# Reading a minibinder's interface with SmtB, edit by edit

Target, the transcriptional repressor SmtB from Pseudomonadota: MAAHELTDDRVVELAEMFRLMGDPSRLKIIVACLNAPMCVSDIAAKYGMSQPLVSHHLRLLRAARVLRAERRGKQVFYEAADDHVKRVIGDMTEHVCEQPVPEVIDIEDAPRR

Starting minibinder, 93 residues: SPGEPGAEEARELYLAADELLKLLEAGESAEAYKRVVRRHSEGASEAAMRFFDAIEENIEAFRTGKLSRADFRELLEQIRKDLRGFWRRLRAQ

Structure prediction before any mutation:
């Protein structure tokens, strides 16, 4: 385990990476790309997004090294940049999905007067 | 920064998207849009040029009717939103 020192500059960089990923449309794209390599047209069709908008999101995610691009024949496919990204997003996705359906609050604290 | 625009280039992309939105609201021609891209992309790195080239392709798609006004507006709004916060933090260097 190398000492990964979190200088102030590194904290800002990490915060920007999380802010970039915090867009709901980009999160959908990221999660889809964790499950299988995805091309622009598949993502656009899956989420009802224009291809230019999807391409914009992918350019940002690739630039931030959240996703990587791999050419397969005539198409470019996108997937998680490395196992670190897979683990972080995968674990957070499991965390959210493992929450039980919120209990109906059955509080009979009705005011008596 | 190999695959990522620098802070100043991200700022130019943000400003370009903002100007294009104003031109779109005004009903301006594709020629006006292309002049905005040319001005902001002067001297851009390869990383930044990938963003500017994509914008130019989308201007042409809008001109030819292959990209709707609503989709073009949504794209430009997203670009502006995404790069506003991004370049501010990077320019702190």
């Amino acid at each position: 385990m190398a000492a990964h020192e979190l200088t102030d500059d590194r904290v800002v960089e990490l915060a920007e990476m999380f802010r970039l990923m915090g867009d709901p449309s980009r999160l959908k794209i990221i999660v889809a790309c964790l499950n299988a390599p995805m091309c622009v047209s598949d993502i656009a069709a899956k989420y009802g997004m224009s291809q230019p908008l999807v391409s914009h999101h992918l350019r940002l995610l690739r630039a931030a090294r959240v996703l990587r691009a791999e050419r397969r024949g005539k198409q470019v496919f996108y997937e998680a940049a490395d196992d670190h990204v897979k683990r972080v997003i995968g674990d957070m996705t499991e965390h959210v999905c493992e929450q039980p359906v919120p209990e109906v609050i059955d509080i009979e604290d009705a005011p008596r007067r | 920064s190999p695959g990522e625009p620098g802070a100043e280039e991200a700022r130019e992309l943000y400003l370009a998207a903002d100007e294009l939105l104003k031109l779109l609201e005004a009903g301006e021609s594709a020629e006006a849009y292309k002049r905005v891209v040319r001005r902001h992309s002067e001297g851009a790195s390869e990383a930044a040029m990938r963003f500017f080239d994509a914008i130019e392709e989308n201007i042409e798609a809008f001109r030819t009717g292959k990209l709707s006004r609503a989709d073009f507006r949504e794209l430009l709004e997203q670009i502006r939103k995404d790069l506003r916060g991004f370049w501010r933090r990077l320019r702190a260097q």

The site ran from target Ser50, Pro52 and Leu53, through His56, His57, Arg59 and Leu60, to Ala63. It also took in target Val12 and the charged Glu16, Arg19, Asp23 and Arg26. The binder covered it mainly with helix 4, helped by helix 3 and loop residues.

All structures and outcomes here were computed, with each verdict coming from a prediction and none from an assay. Each round edited the working design, meaning the best binder up to that point.

## Round 1: Gly85→His

Following Gly85→His, the binder was predicted to bind more strongly. Neither residue made a steady target contact from this helix 4 position, and binder Leu75 stopped packing against target His56, so the contacts did not explain the gain. Replacing a flexible glycine may have steadied the helix. His85 joined the working design.

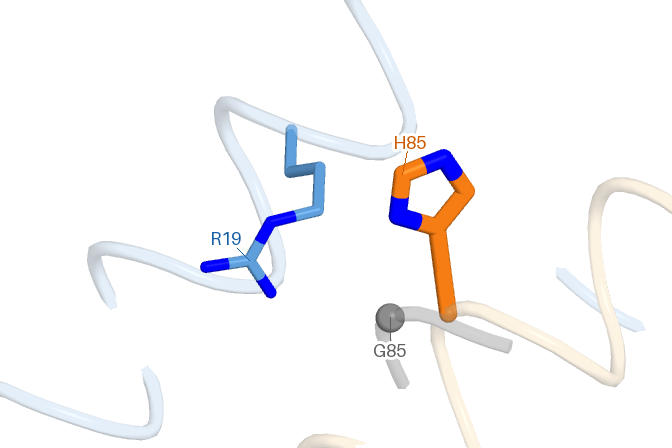
Gly85→His near target Arg19, with the old residue in gray, the new one in orange and the target in blue. In every panel, a dashed line is a polar contact in that particular model; a bond that most other predictions lack is treated as absent in the text.

## Round 2: Leu67→Tyr

For Leu67→Tyr, the model expected binding to fall. Both side chains rested against target Pro52 from a binder loop, so the larger ring found no new partner. Leucine's shape may simply have suited the proline better, and it stayed.

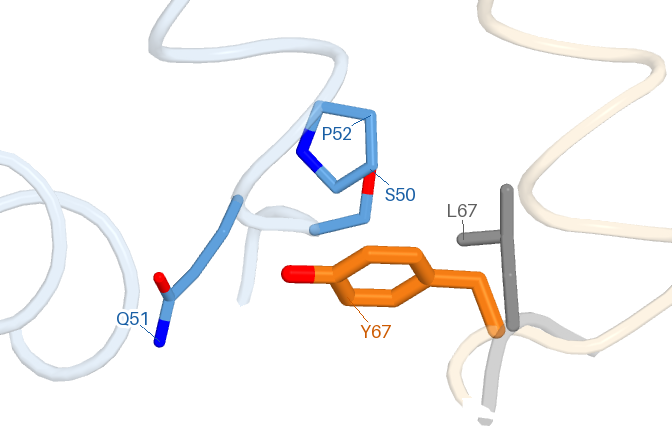
Leu67→Tyr beside target Ser50, Gln51 and Pro52.

## Round 3: Glu77→Gln

With Glu77→Gln, binding was expected to stay level with the working design. This helix 4 position had no lasting contact with the target in either form, which suggested that its charge mattered little. The edit was not kept.

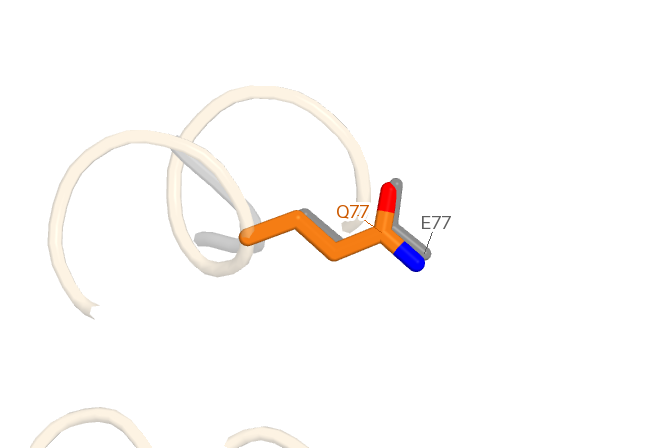
Glu77→Gln, with no target residue near enough to show.

## Round 4: Ala54→Tyr, Asp82→Met, Arg89→Glu

Following Ala54→Tyr, Asp82→Met and Arg89→Glu, predicted binding was far weaker, and the binder could not be placed reliably. Binder Asp82 had formed a salt bridge with target Arg26, hydrogen-bonded to His56 and leaned on Leu60. Binder Arg89 had paired with target Glu16, while Ala54 on helix 3 had only grazed target Arg59.

Methionine could not supply a salt bridge, and glutamate might have repelled target Glu16, but the effects could not be separated. All three edits were dropped.

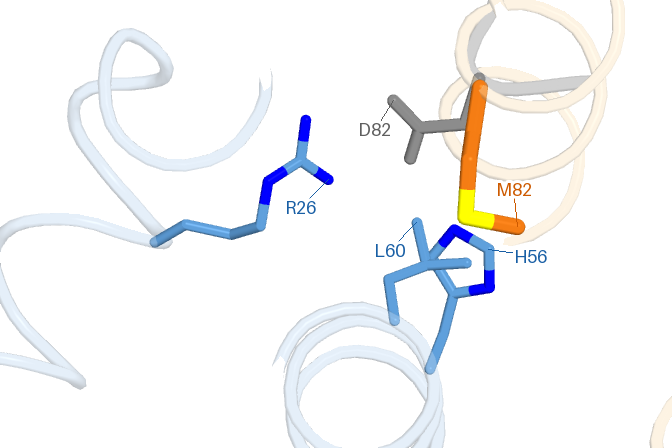
Asp82→Met laid onto the earlier pose, with target Arg26, His56 and Leu60.

## Round 5: Lys81→Phe

For Lys81→Phe, the model expected binding to drop. The lysine on helix 4 had brushed target Asp23, whereas phenylalanine found no steady partner. Binder Gln78 also lost its hydrogen bond to that aspartate, so a greasy ring may have disturbed this polar patch. Lys81 stayed.

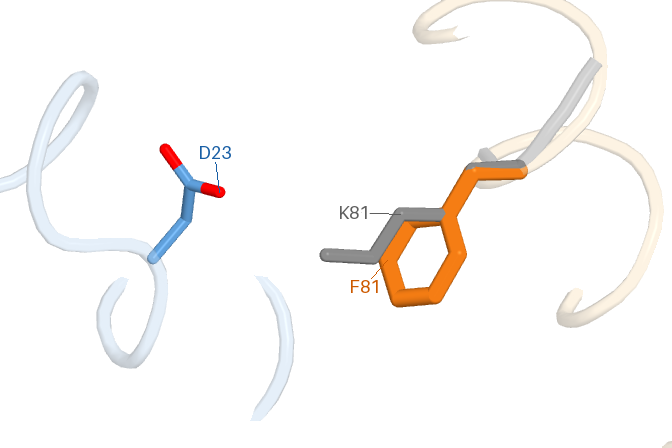
Lys81→Phe near target Asp23.

## Round 6: Asp82→Phe

With Asp82→Phe, binding was expected to decrease sharply relative to the working design, and no trustworthy pose emerged. This time position 82 was changed alone. A phenyl ring could neither balance the charge of target Arg26 nor replace the hydrogen bond to target His56, and its bulk may have added to the cost. Asp82 was retained.

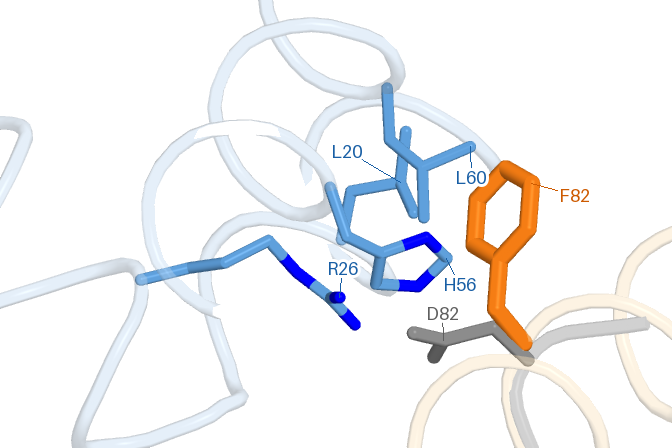
Asp82→Phe laid onto the earlier pose, with target Leu20, Arg26, His56 and Leu60.

## Round 7: Leu67→Trp, Glu74→Val, Leu75→Met

Following Leu67→Trp, Glu74→Val and Leu75→Met, the binder was predicted to bind much more weakly. Trp67 reached target Gln51 as well as Pro52, and binder Asp71 also met that proline. On helix 4, however, Val74 only skimmed target Leu53 and Met75 left it, keeping just target Pro52.

Binder Phe51 also lost target Arg59, and binder Gln78 lost its hydrogen bond to target Asp23. Uncovering target Leu53 was one plausible cost, though no single edit could be blamed. The set was discarded.

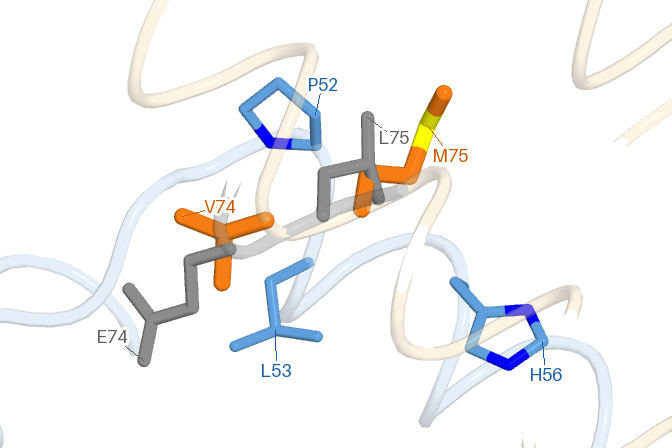
Leu75→Met and Glu74→Val with target Pro52, Leu53 and His56.

## Round 8: Asp71→Thr

For Asp71→Thr, the model expected weaker binding. The aspartate on helix 4 had sat against target Ser50, which threonine hardly reached. Binder Leu67 came off target Pro52, and binder Gln78 lost its bond to target Asp23. Threonine branches close to the backbone and may have shifted how this end of the helix sat. Asp71 stayed.

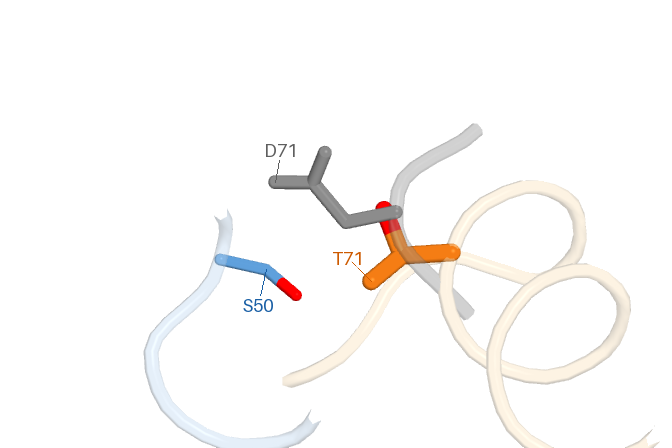
Asp71→Thr beside target Ser50.

## Round 9: Ala54→Gln

With Ala54→Gln, expected binding remained about level. Like alanine, glutamine only grazed target Arg59 from helix 3, so its extra length and polar tip added no firm contact. The working design kept Ala54.

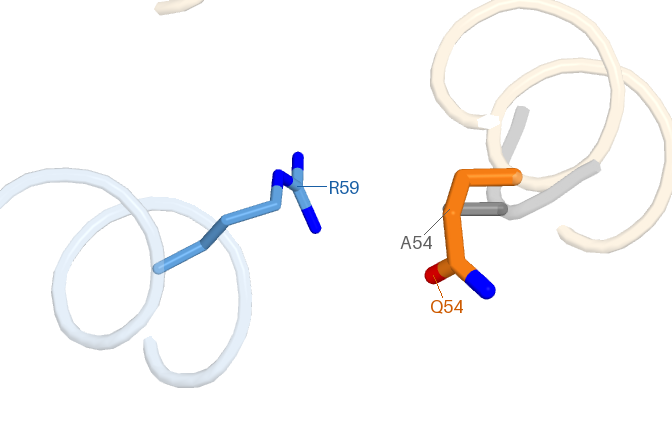
Ala54→Gln near target Arg59.

## Round 10: Glu74→Trp, Gln78→Asn, Ile79→Asn

Following Glu74→Trp, Gln78→Asn and Ile79→Asn, modelled binding was far weaker, with no dependable pose. Binder Glu74 had covered target Leu53, and binder Ile79 had covered target His56. Binder Gln78 had touched both, along with target His57, while hydrogen-bonding to target Asp23. Adding bulk, shortening an amide and removing a hydrophobic side chain together probably spoiled the fit of helix 4. None was carried forward.

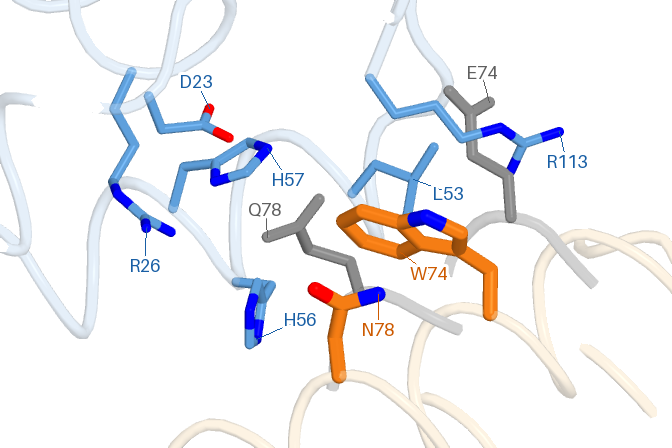
Glu74→Trp and Gln78→Asn with target residues including Asp23, Leu53, His56 and His57.

## Round 11: Asp71→Leu, Asp82→Tyr, Arg89→Tyr

For Asp71→Leu, Asp82→Tyr and Arg89→Tyr, the model expected binding to fall steeply and could not settle on a placement. The edits replaced the partner of target Ser50 and removed the charges that had paired with target Arg26 and Glu16. Given round 6, a ring at binder position 82 might have been enough, but the other edits could have contributed. All were dropped.

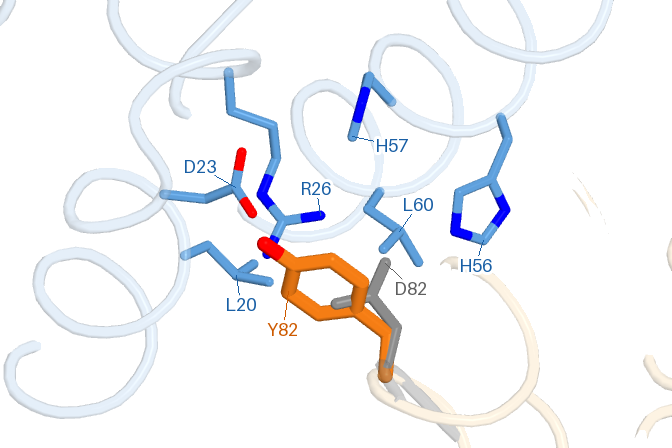
Asp82→Tyr laid onto the earlier pose, with target residues including Asp23, Arg26, His56 and Leu60.

## Round 12: Leu67→Thr

With Leu67→Thr, binding was expected to decrease. The shorter, more polar loop residue kept only a glancing contact with target Pro52, although binder Leu75 regained target His56. Together with the tyrosine result, this suggested that the proline favored a medium-sized aliphatic partner. Leu67 stayed.

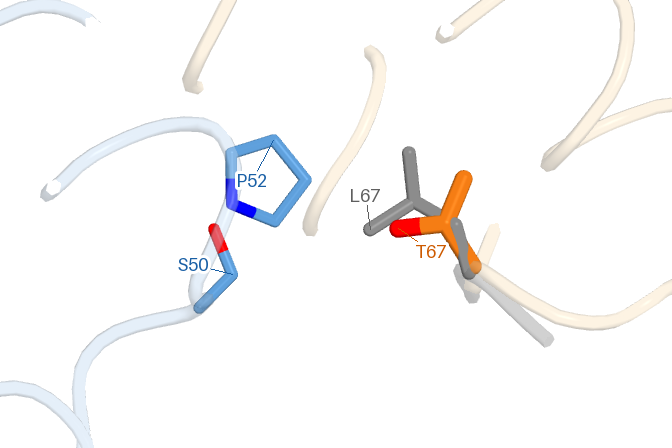
Leu67→Thr beside target Ser50 and Pro52.

## Round 13: Asp71→Tyr

Following Asp71→Tyr, the binder was predicted to bind far more weakly. Tyrosine still lay against target Ser50, but binder Gln78 lost its hydrogen bond to target Asp23. Milder setbacks had shown the same loss, so the contacts did not explain the size of this one. The edit was rejected.

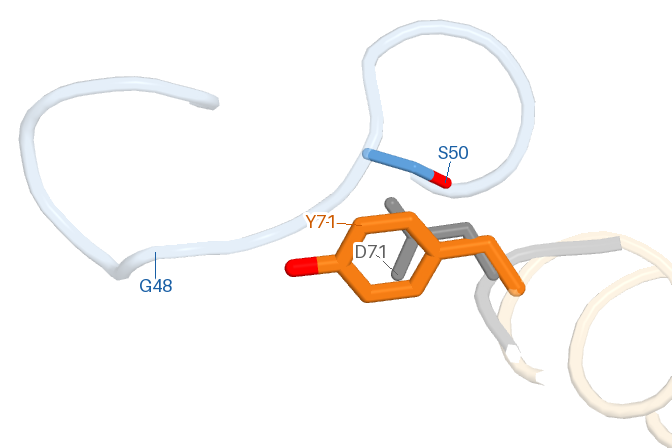
Asp71→Tyr beside target Gly48 and Ser50.

## Round 14: Gln78→Leu

For Gln78→Leu, the model expected a large fall in binding. Leucine kept the packing against target Leu53, His56 and His57 but could not hydrogen-bond to Asp23. Binder Leu75 regained target His56, yet binder Asn58 left target Pro52, binder Glu74 left target Leu53, and binder Arg89 lost its salt bridge to target Glu16. A branched, nonpolar residue at this central spot may have unseated the wider interface. Gln78 stayed.

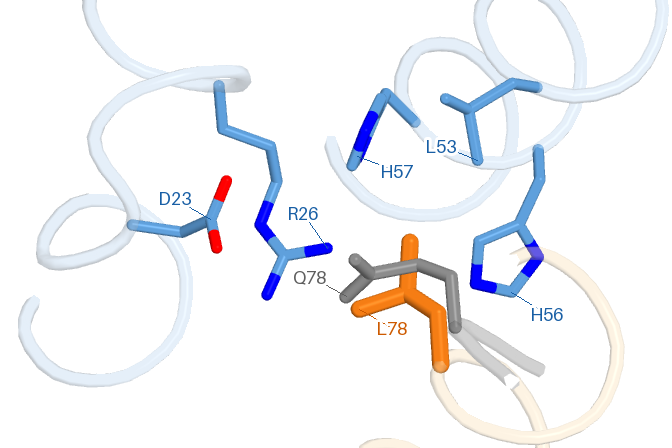
Gln78→Leu among target Asp23, Arg26, Leu53, His56 and His57.

## Round 15: Leu83→Phe

With Leu83→Phe, binding was expected to increase relative to the working design. Leucine had made no steady target contact from helix 4, whereas the larger ring reached target Leu60, plausibly filling out a hydrophobic patch.

Binder Ser1 also gained a hydrogen bond to the backbone of target Ala63, and binder Leu75 regained target His56, although binder Asp82 came close to the like charge of target Asp23. Phe83 joined His85 in the working design.

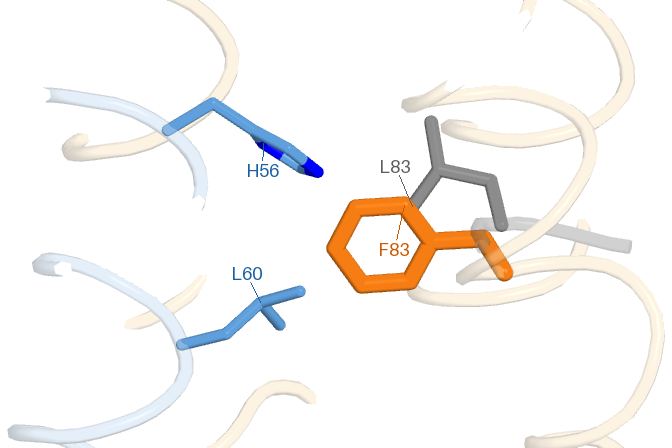
Leu83→Phe with target His56 and Leu60.

## Round 16: Arg50→Glu, Phe86→Met, Arg89→Phe

Following Arg50→Glu, Phe86→Met and Arg89→Phe, predicted binding was stronger. On helix 3, Arg50 had only brushed target Arg59, while Glu50 lay against it and formed a salt bridge with target Arg62. On helix 4, Phe89 traded the salt bridge to target Glu16 for packing across target Val12, Ala15, Glu16 and Arg19. Charged side chains have hydrocarbon stems on which a ring can rest.

Binder Met86 kept light contacts with target Glu16 and Arg19 and added one with Leu60. Binder Gln93 reached target Val12, though binder Glu4 neared the like charge of target Glu16 and binder Lys81 lost a salt bridge to target Asp23. The credit belonged to the set, and all three edits were kept.

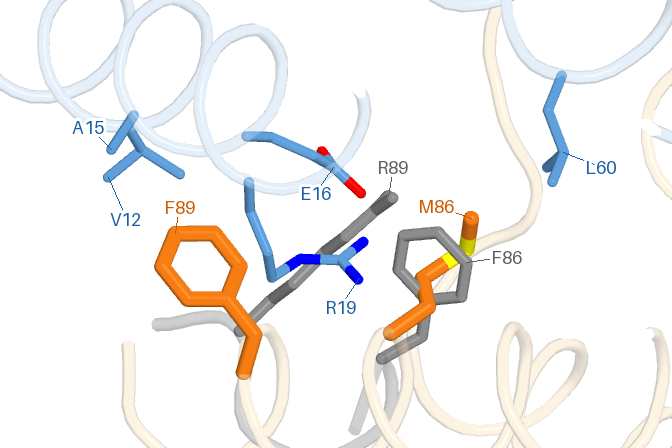
Arg89→Phe and Phe86→Met, the old binder laid onto the new pose, with target Val12, Ala15, Glu16, Arg19 and Leu60.

## Round 17: Gln78→Glu

For Gln78→Glu, the model expected binding to hold. By now the glutamine had no hydrogen bond to target Asp23 to lose, and the similarly shaped glutamate kept its packing against target Leu53, His56 and His57. The new charge sat near target Asp23, perhaps offset by binder Lys81 bridging to that aspartate again. The edit was not adopted.

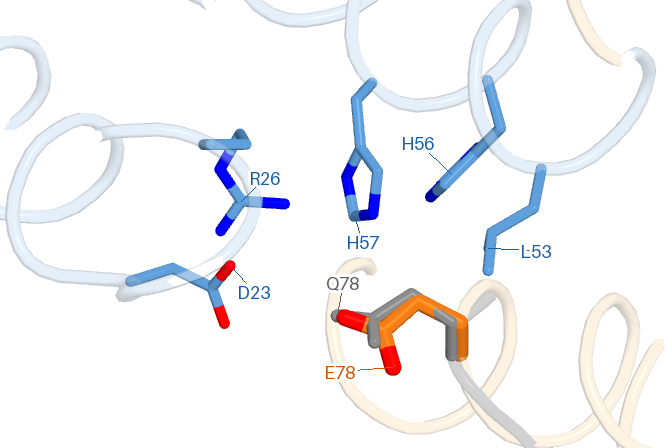
Gln78→Glu among target Asp23, Arg26, Leu53, His56 and His57.

## Round 18: Lys81→His

With Lys81→His, binding was expected to stay about the same. Histidine gave up the lysine's faint contact with target Asp23, so that contact seemed dispensable. The contrast with phenylalanine in round 5 could have reflected histidine's polarity or the changed working design. Lys81 stayed.

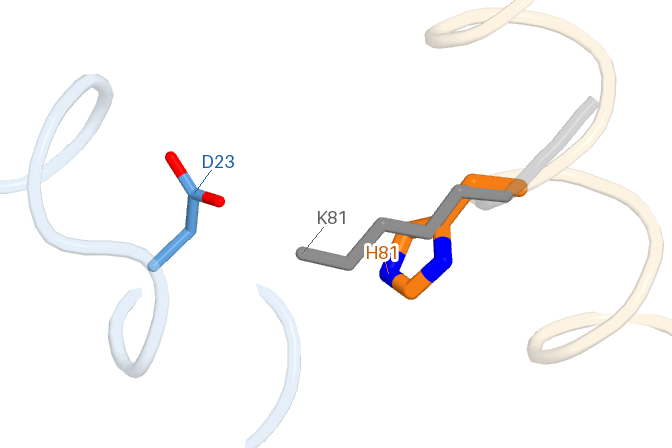
Lys81→His near target Asp23.

## Round 19: Glu4→Arg, Glu50→Val, Gln93→Arg

Following Glu4→Arg, Glu50→Val and Gln93→Arg, the binder was predicted to bind about as strongly as before. In the binder's opening loop, Arg4 removed the like-charge pairing with target Glu16 but gave up firm packing against target Ala63 and Ala64. Binder Val50 kept target Arg59 and lost the bridge to Arg62. At the binder's tail, Arg93 kept target Val12 and added a salt bridge to Asp9. Gains and losses may have cancelled, and the set was not kept.

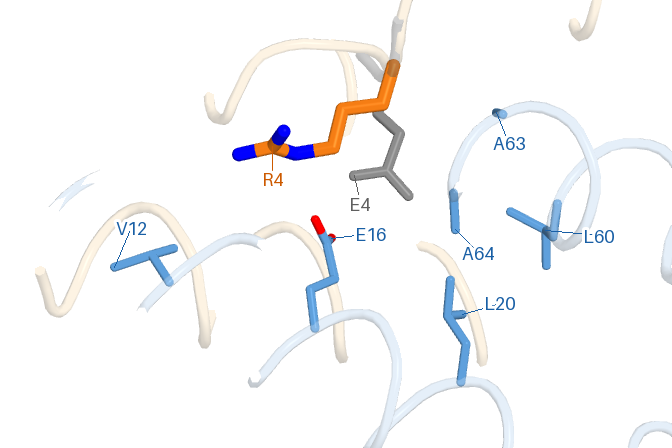
Glu4→Arg with target residues including Val12, Glu16, Ala63 and Ala64.

## What SmtB wanted from a binder

The best design came from round 16 and carried Arg50→Glu, Leu83→Phe, Gly85→His, Phe86→Met and Arg89→Phe. It was predicted to bind far better than the start, with a confidently modelled interface.

Final sequence: SPGEPGAEEARELYLAADELLKLLEAGESAEAYKRVVRRHSEGASEAAMEFFDAIEENIEAFRTGKLSRADFRELLEQIRKDFRHMWRFLRAQ

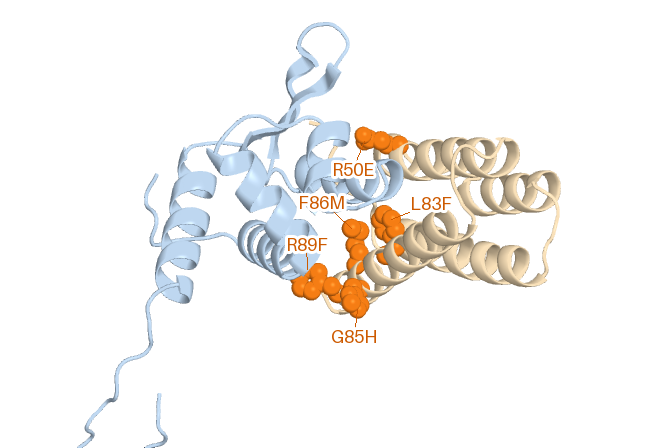
The final complex, with the target in pale blue, the binder in pale orange and side chains changed from the start as orange spheres.

The predictions favored a polar center on binder helix 4: Asp82 facing target Arg26 and His56, and glutamine or glutamate at 78 lying across target Leu53, His56 and His57. Around it they favored hydrophobic cover, with binder Leu67 and Leu75 on target Pro52, binder Ile79 on target His56, and binder Phe51 and Phe83 on target Leu60. Aspartate was preferred at binder position 71, beside target Ser50, and histidine over glycine at binder position 85.

At the edges, the predictions favored a combination that put binder Phe89 on the target helix around Ala15 and binder Glu50 beside target Arg59 and Arg62, though neither was tested alone. They disfavored nonpolar or aromatic replacements at binder positions 78 and 82, threonine or tyrosine at 67 and 71, and phenylalanine at 81. Extra bulk was no general remedy: the one ring that helped on its own through a new contact reached a hydrophobic target residue that the smaller side chain had missed.